Client: The target is an NlpC/P60 family protein from Anaeromyxobacter, with this sequence: MRTPRVASQVSVPRALESAASLLGASAIVLGGADHGDGCDALVRAALAEGGIAVAEGDASALHAAARAGAGVRRGKALPGDLVFLSDRPGGPVEHVGLVERAGADGTVVFLHRTARGVARLHLNASSPWKARTEAGKALNDVLIVGAGRVTTGRLLVGYATPR

The starting minibinder is: MDIKKAEILVTLRVPMGDDIYIVILFKYKGKIWVYPYNEEDVSDNSLYKLDKEDLELMKAEHPDEINF

Modelled complex:
Amino acid sequence: MRTPRVASQVSVPRALESAASLLGASAIVLGGADHGDGCDALVRAALAEGGIAVAEGDASALHAAARAGAGVRRGKALPGDLVFLSDRPGGPVEHVGLVERAGADGTVVFLHRTARGVARLHLNASSPWKARTEAGKALNDVLIVGAGRVTTGRLLVGYATPR
Amino acid sequence: MDIKKAEILVTLRVPMGDDIYIVILFKYKGKIWVYPYNEEDVSDNSLYKLDKEDLELMKAEHPDEINF
Repeated sequence: MRTPRVASQVSVPRALESAASLLGASAIVLGGADHGDGCDALVRAALAEGGIAVAEGDASALHAAARAGAGVRRGKALPGDLVFLSDRPGGPVEHVGLVERAGADGTVVFLHRTARGVARLHLNASSPWKARTEAGKALNDVLIVGAGRVTTGRLLVGYATPR
Repeated sequence: MDIKKAEILVTLRVPMGDDIYIVILFKYKGKIWVYPYNEEDVSDNSLYKLDKEDLELMKAEHPDEINF
């Protein structure tokens, strides 16, 4: 006798797989629906595919909800966490992405909707001005913001575990 | 490293999230090093070396303090 239904369940791997399926894409189309504009669309749509709901609104609203809830941390990123970034060191939240993995050296790989599509970026807040190790391992990506160059590590506001 | 032979170049106050770190740049054996110091969590303090490109990124953020 088969069970009639399995209740919906949280799956961080499913969320991450959904976000990664959009690498290079300009539009956030998941489940046959276009989730619209904004960096929050990627994160919200991907997490929803994994059964994880987050607050409405843009990156700033998601950050505020996370602060009011389980909190925001600068370390100990976990797969499926939200990552919040500013567009200048010490600045307010402007962007949100989704943590794909965190290495033992503190380097985080995250998925983020950029102007050129969904991309994987690296972030290491422990060595925030350093793009690569001497051996060539990526620590941080260097972004162009306005006329200046800045690393992802210098732009980190924090991480939050959804739900 | 023999810390007594290091030459302190500059000390910066740097925002990192909600915290302010003291970041010390020093020269040792021809290389420039960073020591980010957080007195509220000394276990988070670690040294790393800057190459030329790293230093340029730091100078862009602190142009009045880093002139070397």

Consultant: All structures here are computed rather than measured, as is every verdict on whether a change helps, harms or maintains binding.

Client: The first step is K4→S/A6→I/D18→E. All three sit in binder loops, with no steady hold on the target. What happens?

Consultant: The set is predicted to be advantageous and becomes the parent. S4 and I6 make no lasting contact, but E18 forms a salt bridge with target R67, perhaps thanks to glutamate's longer reach. Binder P15 and Y48 also settle against target G90 and P128, respectively. No single change can take the credit.

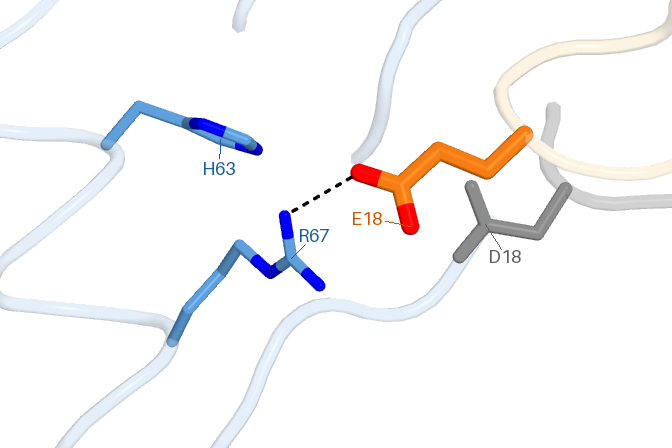
D18→E near target H63 and R67, with the old side chain gray, the new one orange and target residues blue. Throughout, dashed lines are the polar contacts of just the one model drawn; only those that persist from model to model count as bonds in the text.

Client: What about V14→L/D54→N? V14, on the binder's first strand, rests against target W129. D54, on its helix, lies against target K130 and forms a salt bridge with it.

Consultant: This pair is far less likely to bind, by the model, and has no reliable pose. Asparagine gives up the charge that pairs with K130, and leucine may crowd W129. Either could be responsible.

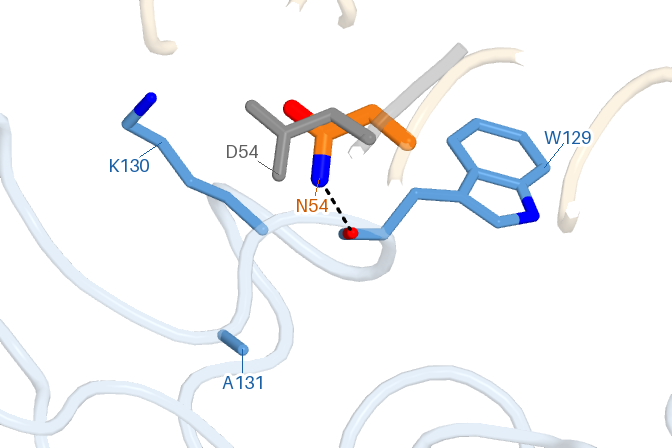
D54→N with target W129, K130 and A131.

Client: Take E61→A alone. This helix glutamate touches target P89 and W129, hydrogen bonds to W129 and forms a salt bridge with target R154.

Consultant: It is predicted to be severely damaging, and the binder cannot be placed with confidence. Alanine has neither the reach nor the carboxylate for those interactions, so E61 looks like an anchor.

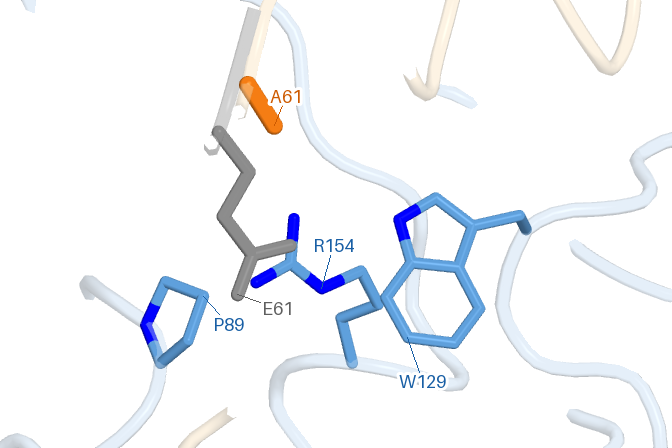
E61→A with target P89, W129 and R154.

Client: Next is K49→H/H62→F, both in loops. K49 has a backbone hydrogen bond to target K130 and a salt bridge with target E134. H62 only grazes target W129.

Consultant: Together they are predicted to strengthen binding, and both are carried forward. H49 keeps the backbone bond and now lies against E134, hydrogen bonding to it. F62 rests on W129, while the contact between binder P15 and target G90 disappears. A nonpolar ring plausibly suits the tryptophan, though this step cannot separate the two changes.

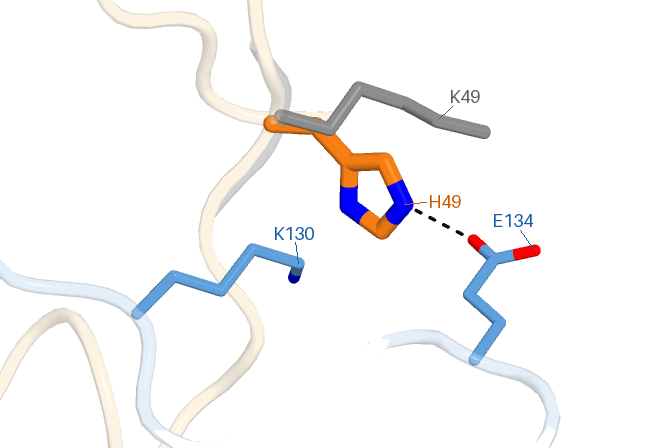
K49→H with target K130 and E134.

Client: And M58→Y? That helix methionine also leans on target W129.

Consultant: It scores far below the parent, with no trustworthy pose. Tyrosine's ring or its polar hydroxyl may fit poorly where the flexible, nonpolar methionine sits.

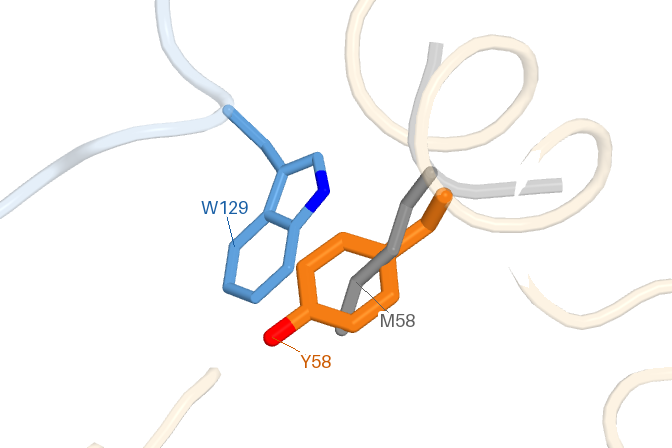
M58→Y beside target W129.

Client: How does P15→K/E18→R/E61→N fare? P15, on the first strand, brushes target R154. E18 pairs with target R67, and E61 engages target P89, W129 and R154.

Consultant: The combination is predicted to be strongly deleterious, and no dependable complex emerges. It removes the acids from both arginines and brings positive charges near them. Losing E61 might be enough, given the alanine result.

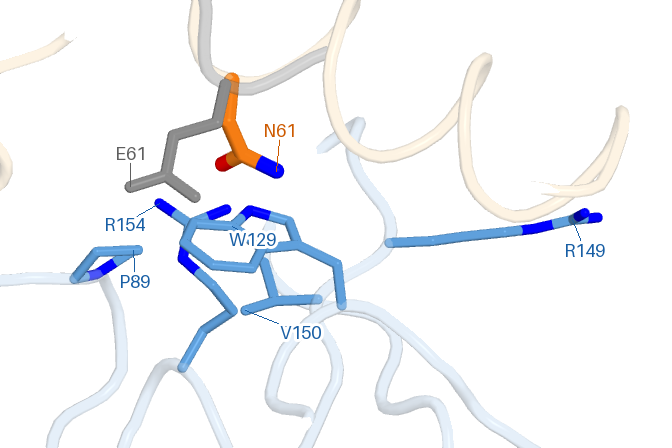
E61→N with target P89, W129, R149, V150 and R154.

Client: Consider Y48→W/D54→W. Loop residue Y48 lies along target S127, P128 and K130. D54 holds K130 and, in this parent, hydrogen bonds to the backbone of target A131.

Consultant: These are predicted to weaken binding sharply, leaving the pose uncertain. Tryptophan at 54 cannot form the salt bridge, and two bulky rings may be too much for that target loop.

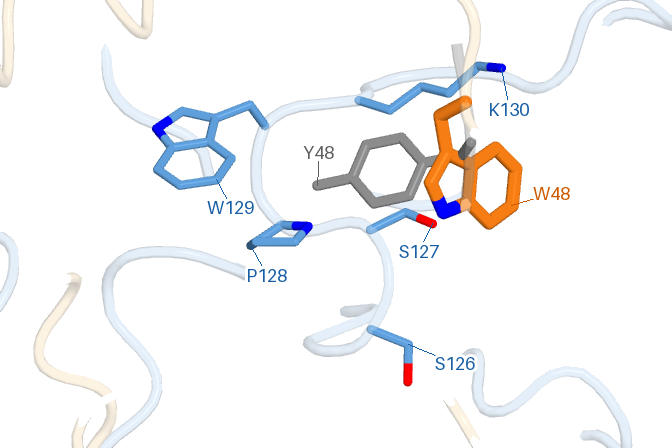
Y48→W beside target S126, S127, P128, W129 and K130.

Client: What of Y48→W/L57→E/F62→Y? Y48 lines the same target loop, helix residue L57 rests against target V142 and R149, and F62 contacts target W129.

Consultant: The result scores far below the parent, without a credible pose. Glutamate could suit R149 but is a poor partner for nonpolar V142, and tyrosine adds a hydroxyl near W129. Y48→W features in both of these losses, but always in company, so its share is unknown.

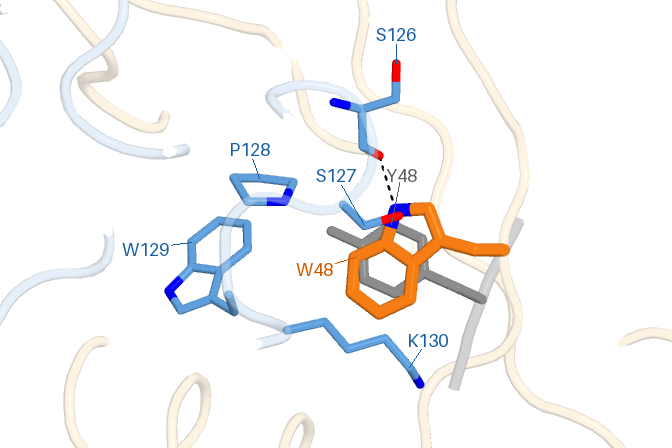
Y48→W with the target stretch from S126 to K130.

Client: Now V42→P, in a binder loop that makes no steady contact with the target.

Consultant: It is predicted to be beneficial, and this design takes over as the parent. P42 stays clear of the target too, and binder H49 keeps its hydrogen bond to target E134 but no longer nestles against it. The contacts don't explain the gain. Proline restricts the backbone, so it may steady the loop in a useful shape.

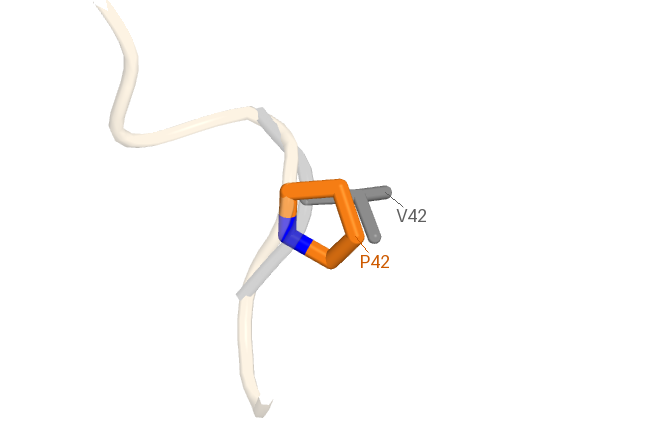
V42→P, with no target residue close enough to draw.

Client: What does T11→I/H49→K do? T11, on the first strand, has no regular target partner. H49 bonds to target K130 through the backbone and also hydrogen bonds to target E134.

Consultant: The pair is predicted to be neutral, so the parent stays. I11 finds no partner either, while K49 retains the backbone bond and restores the salt bridge with E134. Either side chain seems to serve at 49, which hints that F62 mattered more in the earlier gain.

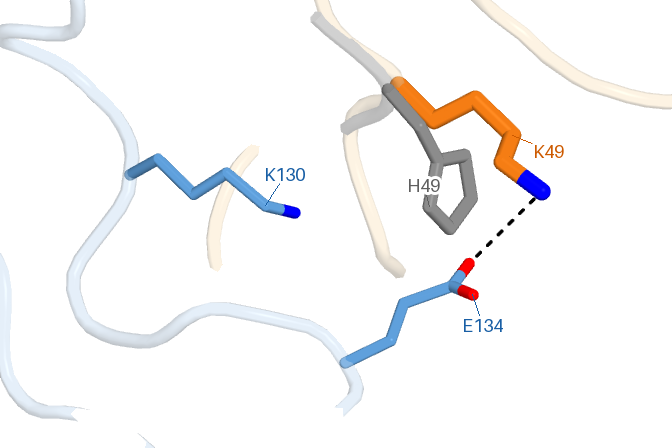
H49→K with target K130 and E134.

Client: Then there is V23→I/D54→I. V23, on the second strand, touches target W129. D54 has its salt bridge to target K130 and its bond to the backbone of target A131.

Consultant: This design is less likely to bind, by the model. I23 still meets W129, and I54 lies against W129 and K130, but D54's polar links are gone. Binder V14 leaves W129, H49 loses its backbone bond, and S46 stops resting on target S126. New hydrogen bonds from binder M16, D44 and S46 to target R74, S126 and S127, respectively, apparently don't compensate. Nonpolar contact seems a poor substitute for the aspartate, although V23→I may contribute.

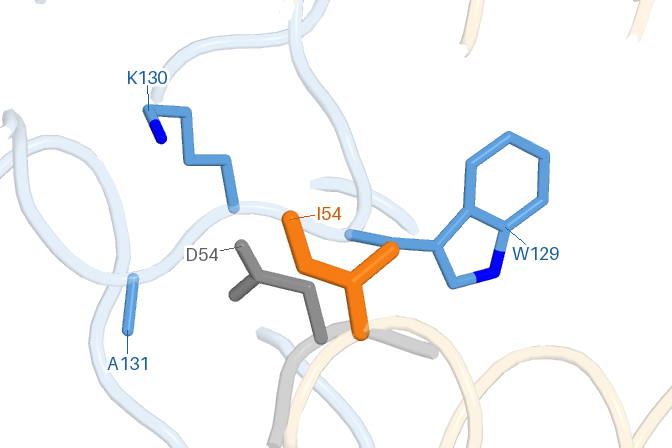
D54→I with target W129, K130 and A131.

Client: Suppose we take E18→D/H49→K. E18 pairs with target R67, and H49 bonds to target K130 and E134.

Consultant: Both together are predicted to be tolerated, with no gain to carry forward. D18 loses hold of R67, and K49 keeps only the backbone bond to K130. The side-chain links to R67 and E134 therefore look dispensable.

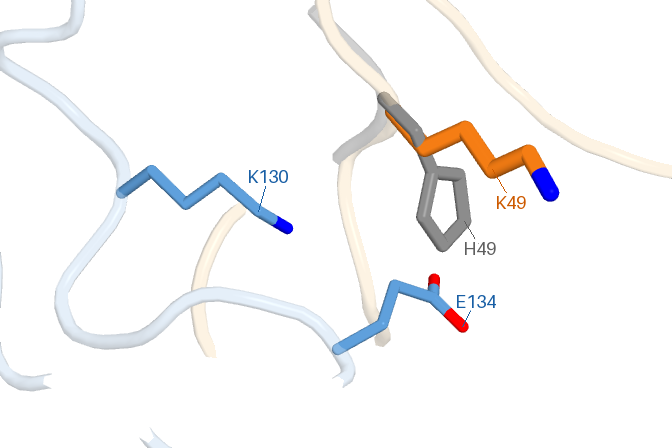
H49→K beside target K130 and E134.

Client: How about E61→H, where the glutamate contacts target P89, W129 and R154?

Consultant: Binding is predicted to weaken greatly. H61 turns to target V150 and hydrogen bonds to the backbone of target R149, abandoning the glutamate's partners. Binder M16 and F62 come off W129, and D54 loses its bond to target A131, while binder P15 and M16 pick up target G90 and P128. Histidine cannot supply a negative charge for R154, and the interface seems to slip without it.

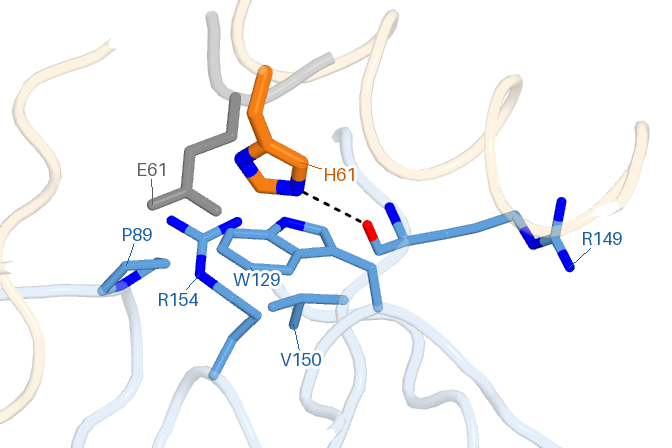
E61→H with target P89, W129, R149, V150 and R154.

Client: And M58→F, replacing the methionine against target W129?

Consultant: It scores level with the parent and is not adopted. F58 rests on W129, which gains contact with binder E61 and loses it with binder V14. Since a ring fits here, tyrosine's hydroxyl is the likelier cause of that earlier loss.

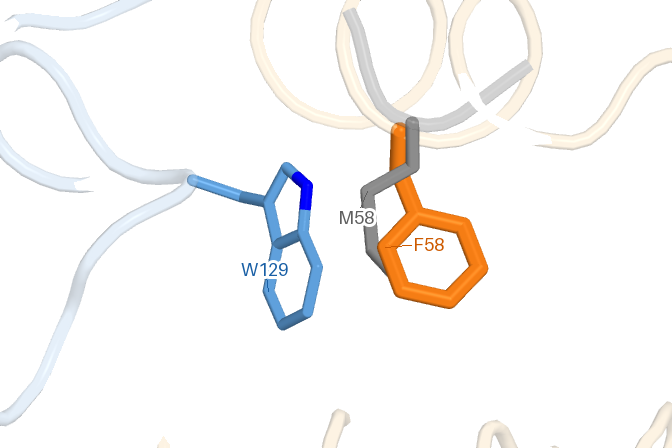
M58→F beside target W129.

Client: What about S46→T? This loop serine sits against target S126 and hydrogen bonds to its backbone.

Consultant: That is predicted to be neutral, and the parent stands. T46 preserves both interactions, presumably because it also has a hydroxyl. The bridge from binder E18 to target R67 drops out at no evident cost.

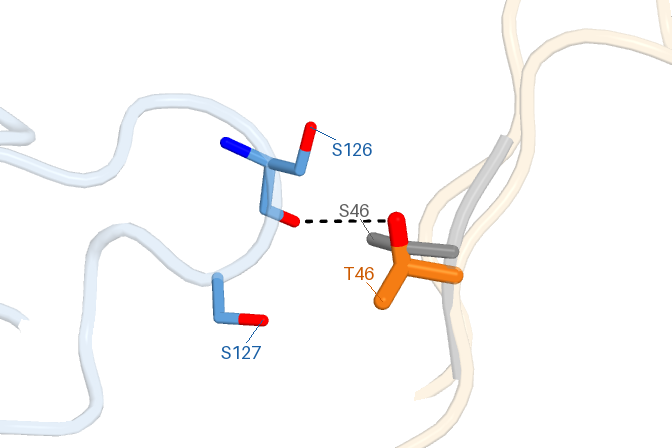
S46→T with target S126 and S127.

Client: Next, E61→R. The glutamate touches target P89, hydrogen bonds to target W129 and pairs with target R154.

Consultant: The model makes this one far less likely to bind, with no convincing pose. Reversing the charge probably turns attraction to R154 into repulsion. With small, aromatic and basic replacements each faring badly on their own, the acid appears to be what matters.

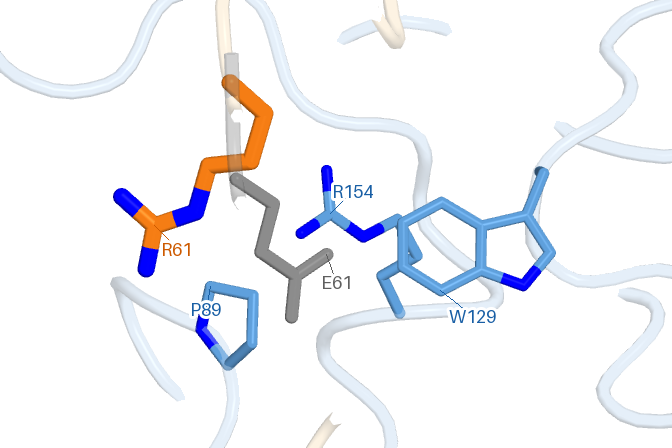
E61→R with target P89, W129 and R154.

Client: What happens with L57→V, where the leucine lies against target V142 and R149?

Consultant: It is predicted to be tolerated but no better, so the parent is unchanged. V57 contacts target V150 instead. Binder E18 loses its bridge to target R67, and binder S46 sits less snugly on target S126. This patch seems to accept more than one aliphatic shape.

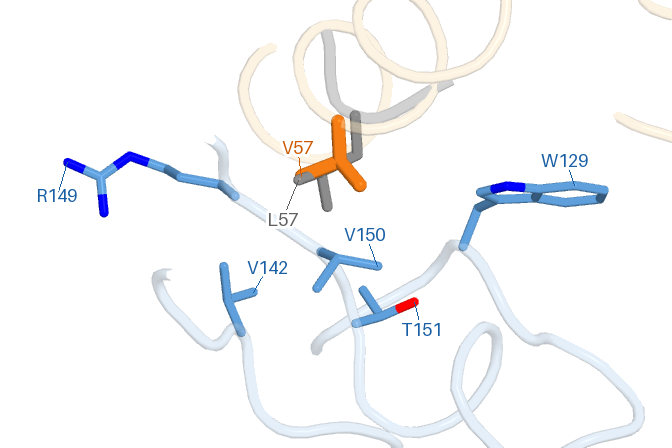
L57→V with target W129, V142, R149, V150 and T151.

Client: Take M16→E/E18→M/P36→E. M16, on the first strand, touches target R74 and W129. E18 pairs with target R67, and P36, on the third strand, skims target S126.

Consultant: The trio scores about the same as the parent, which we keep. E16 trades those contacts for salt bridges with target R74 and R154, M18 has no steady partner, and E36 only brushes target A125, S126, P128 and W129. Binder D54 gains contact with W129, while S46 eases off S126. The new charge pairs may simply offset what is lost.

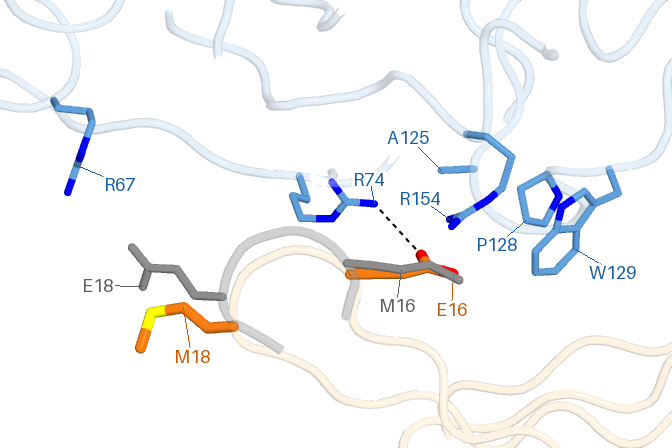
M16→E and E18→M with target R67, R74, A125, P128, W129 and R154.

Client: And Y48→R/L57→E/E61→Y? Y48 lies along target S127 and K130, L57 against target V142 and R149, and E61 meets target P89, W129 and R154.

Consultant: This is predicted to be highly damaging, and the binder's position is unresolved. Removing the acid at 61 could account for it alone. Arginine near K130 and glutamate near V142 may add to the harm, but neither is isolated.

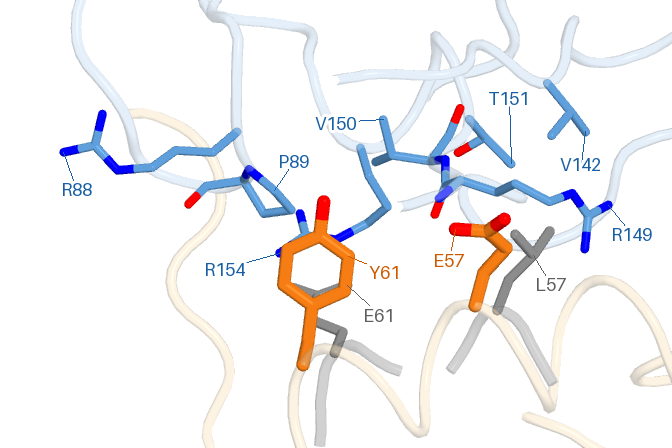
E61→Y and L57→E, laid onto the earlier design's pose, with target R88, P89, V142, R149, V150, T151 and R154.

Client: Which design comes out best overall?

Consultant: The one carrying K4→S/A6→I/D18→E/V42→P/K49→H/H62→F. It is predicted to be far more likely to bind than the start, and its modelled interface is confident.

Its sequence is: MDISKIEILVTLRVPMGEDIYIVILFKYKGKIWVYPYNEEDPSDNSLYHLDKEDLELMKAEFPDEINF

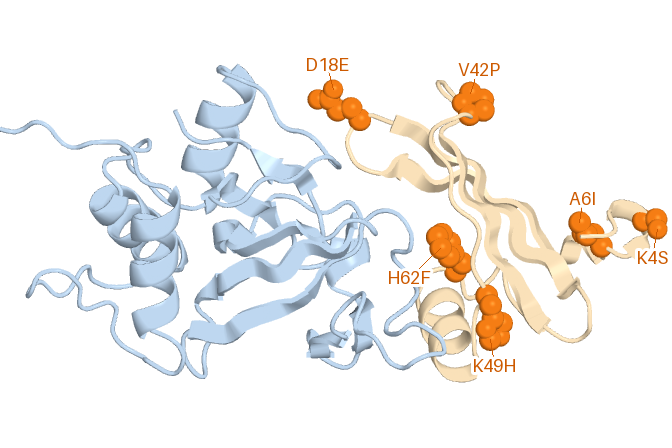
The whole final complex, with the target pale blue, the binder pale orange and side chains that differ from the start as orange spheres.

Client: So what does this target want from a binder?

Consultant: The predictions favor a nonpolar cradle around target W129, built from binder V14, M16, V23, M58 and F62, with acids beside it. The clearest need is glutamate at 61, reaching target W129 and R154. Aspartate at 54 is also favored, holding target K130 and the backbone of A131, though its replacements always come with other changes.

Binder 58 takes methionine or phenylalanine, 57 leucine or valine, 46 serine or threonine, and 49 histidine or lysine. Tyrosine is the safest choice at 48, and proline at 42 is predicted to help without touching the target. The salt bridge from 18 to target R67 looks optional, and an acid at 16 is accommodated in one combination.

The predictions argue against replacing E61 or putting tyrosine at 58. On evidence from combined changes only, they also discourage removing the charge at 54, adding one at 57, or placing tryptophan or arginine at 48.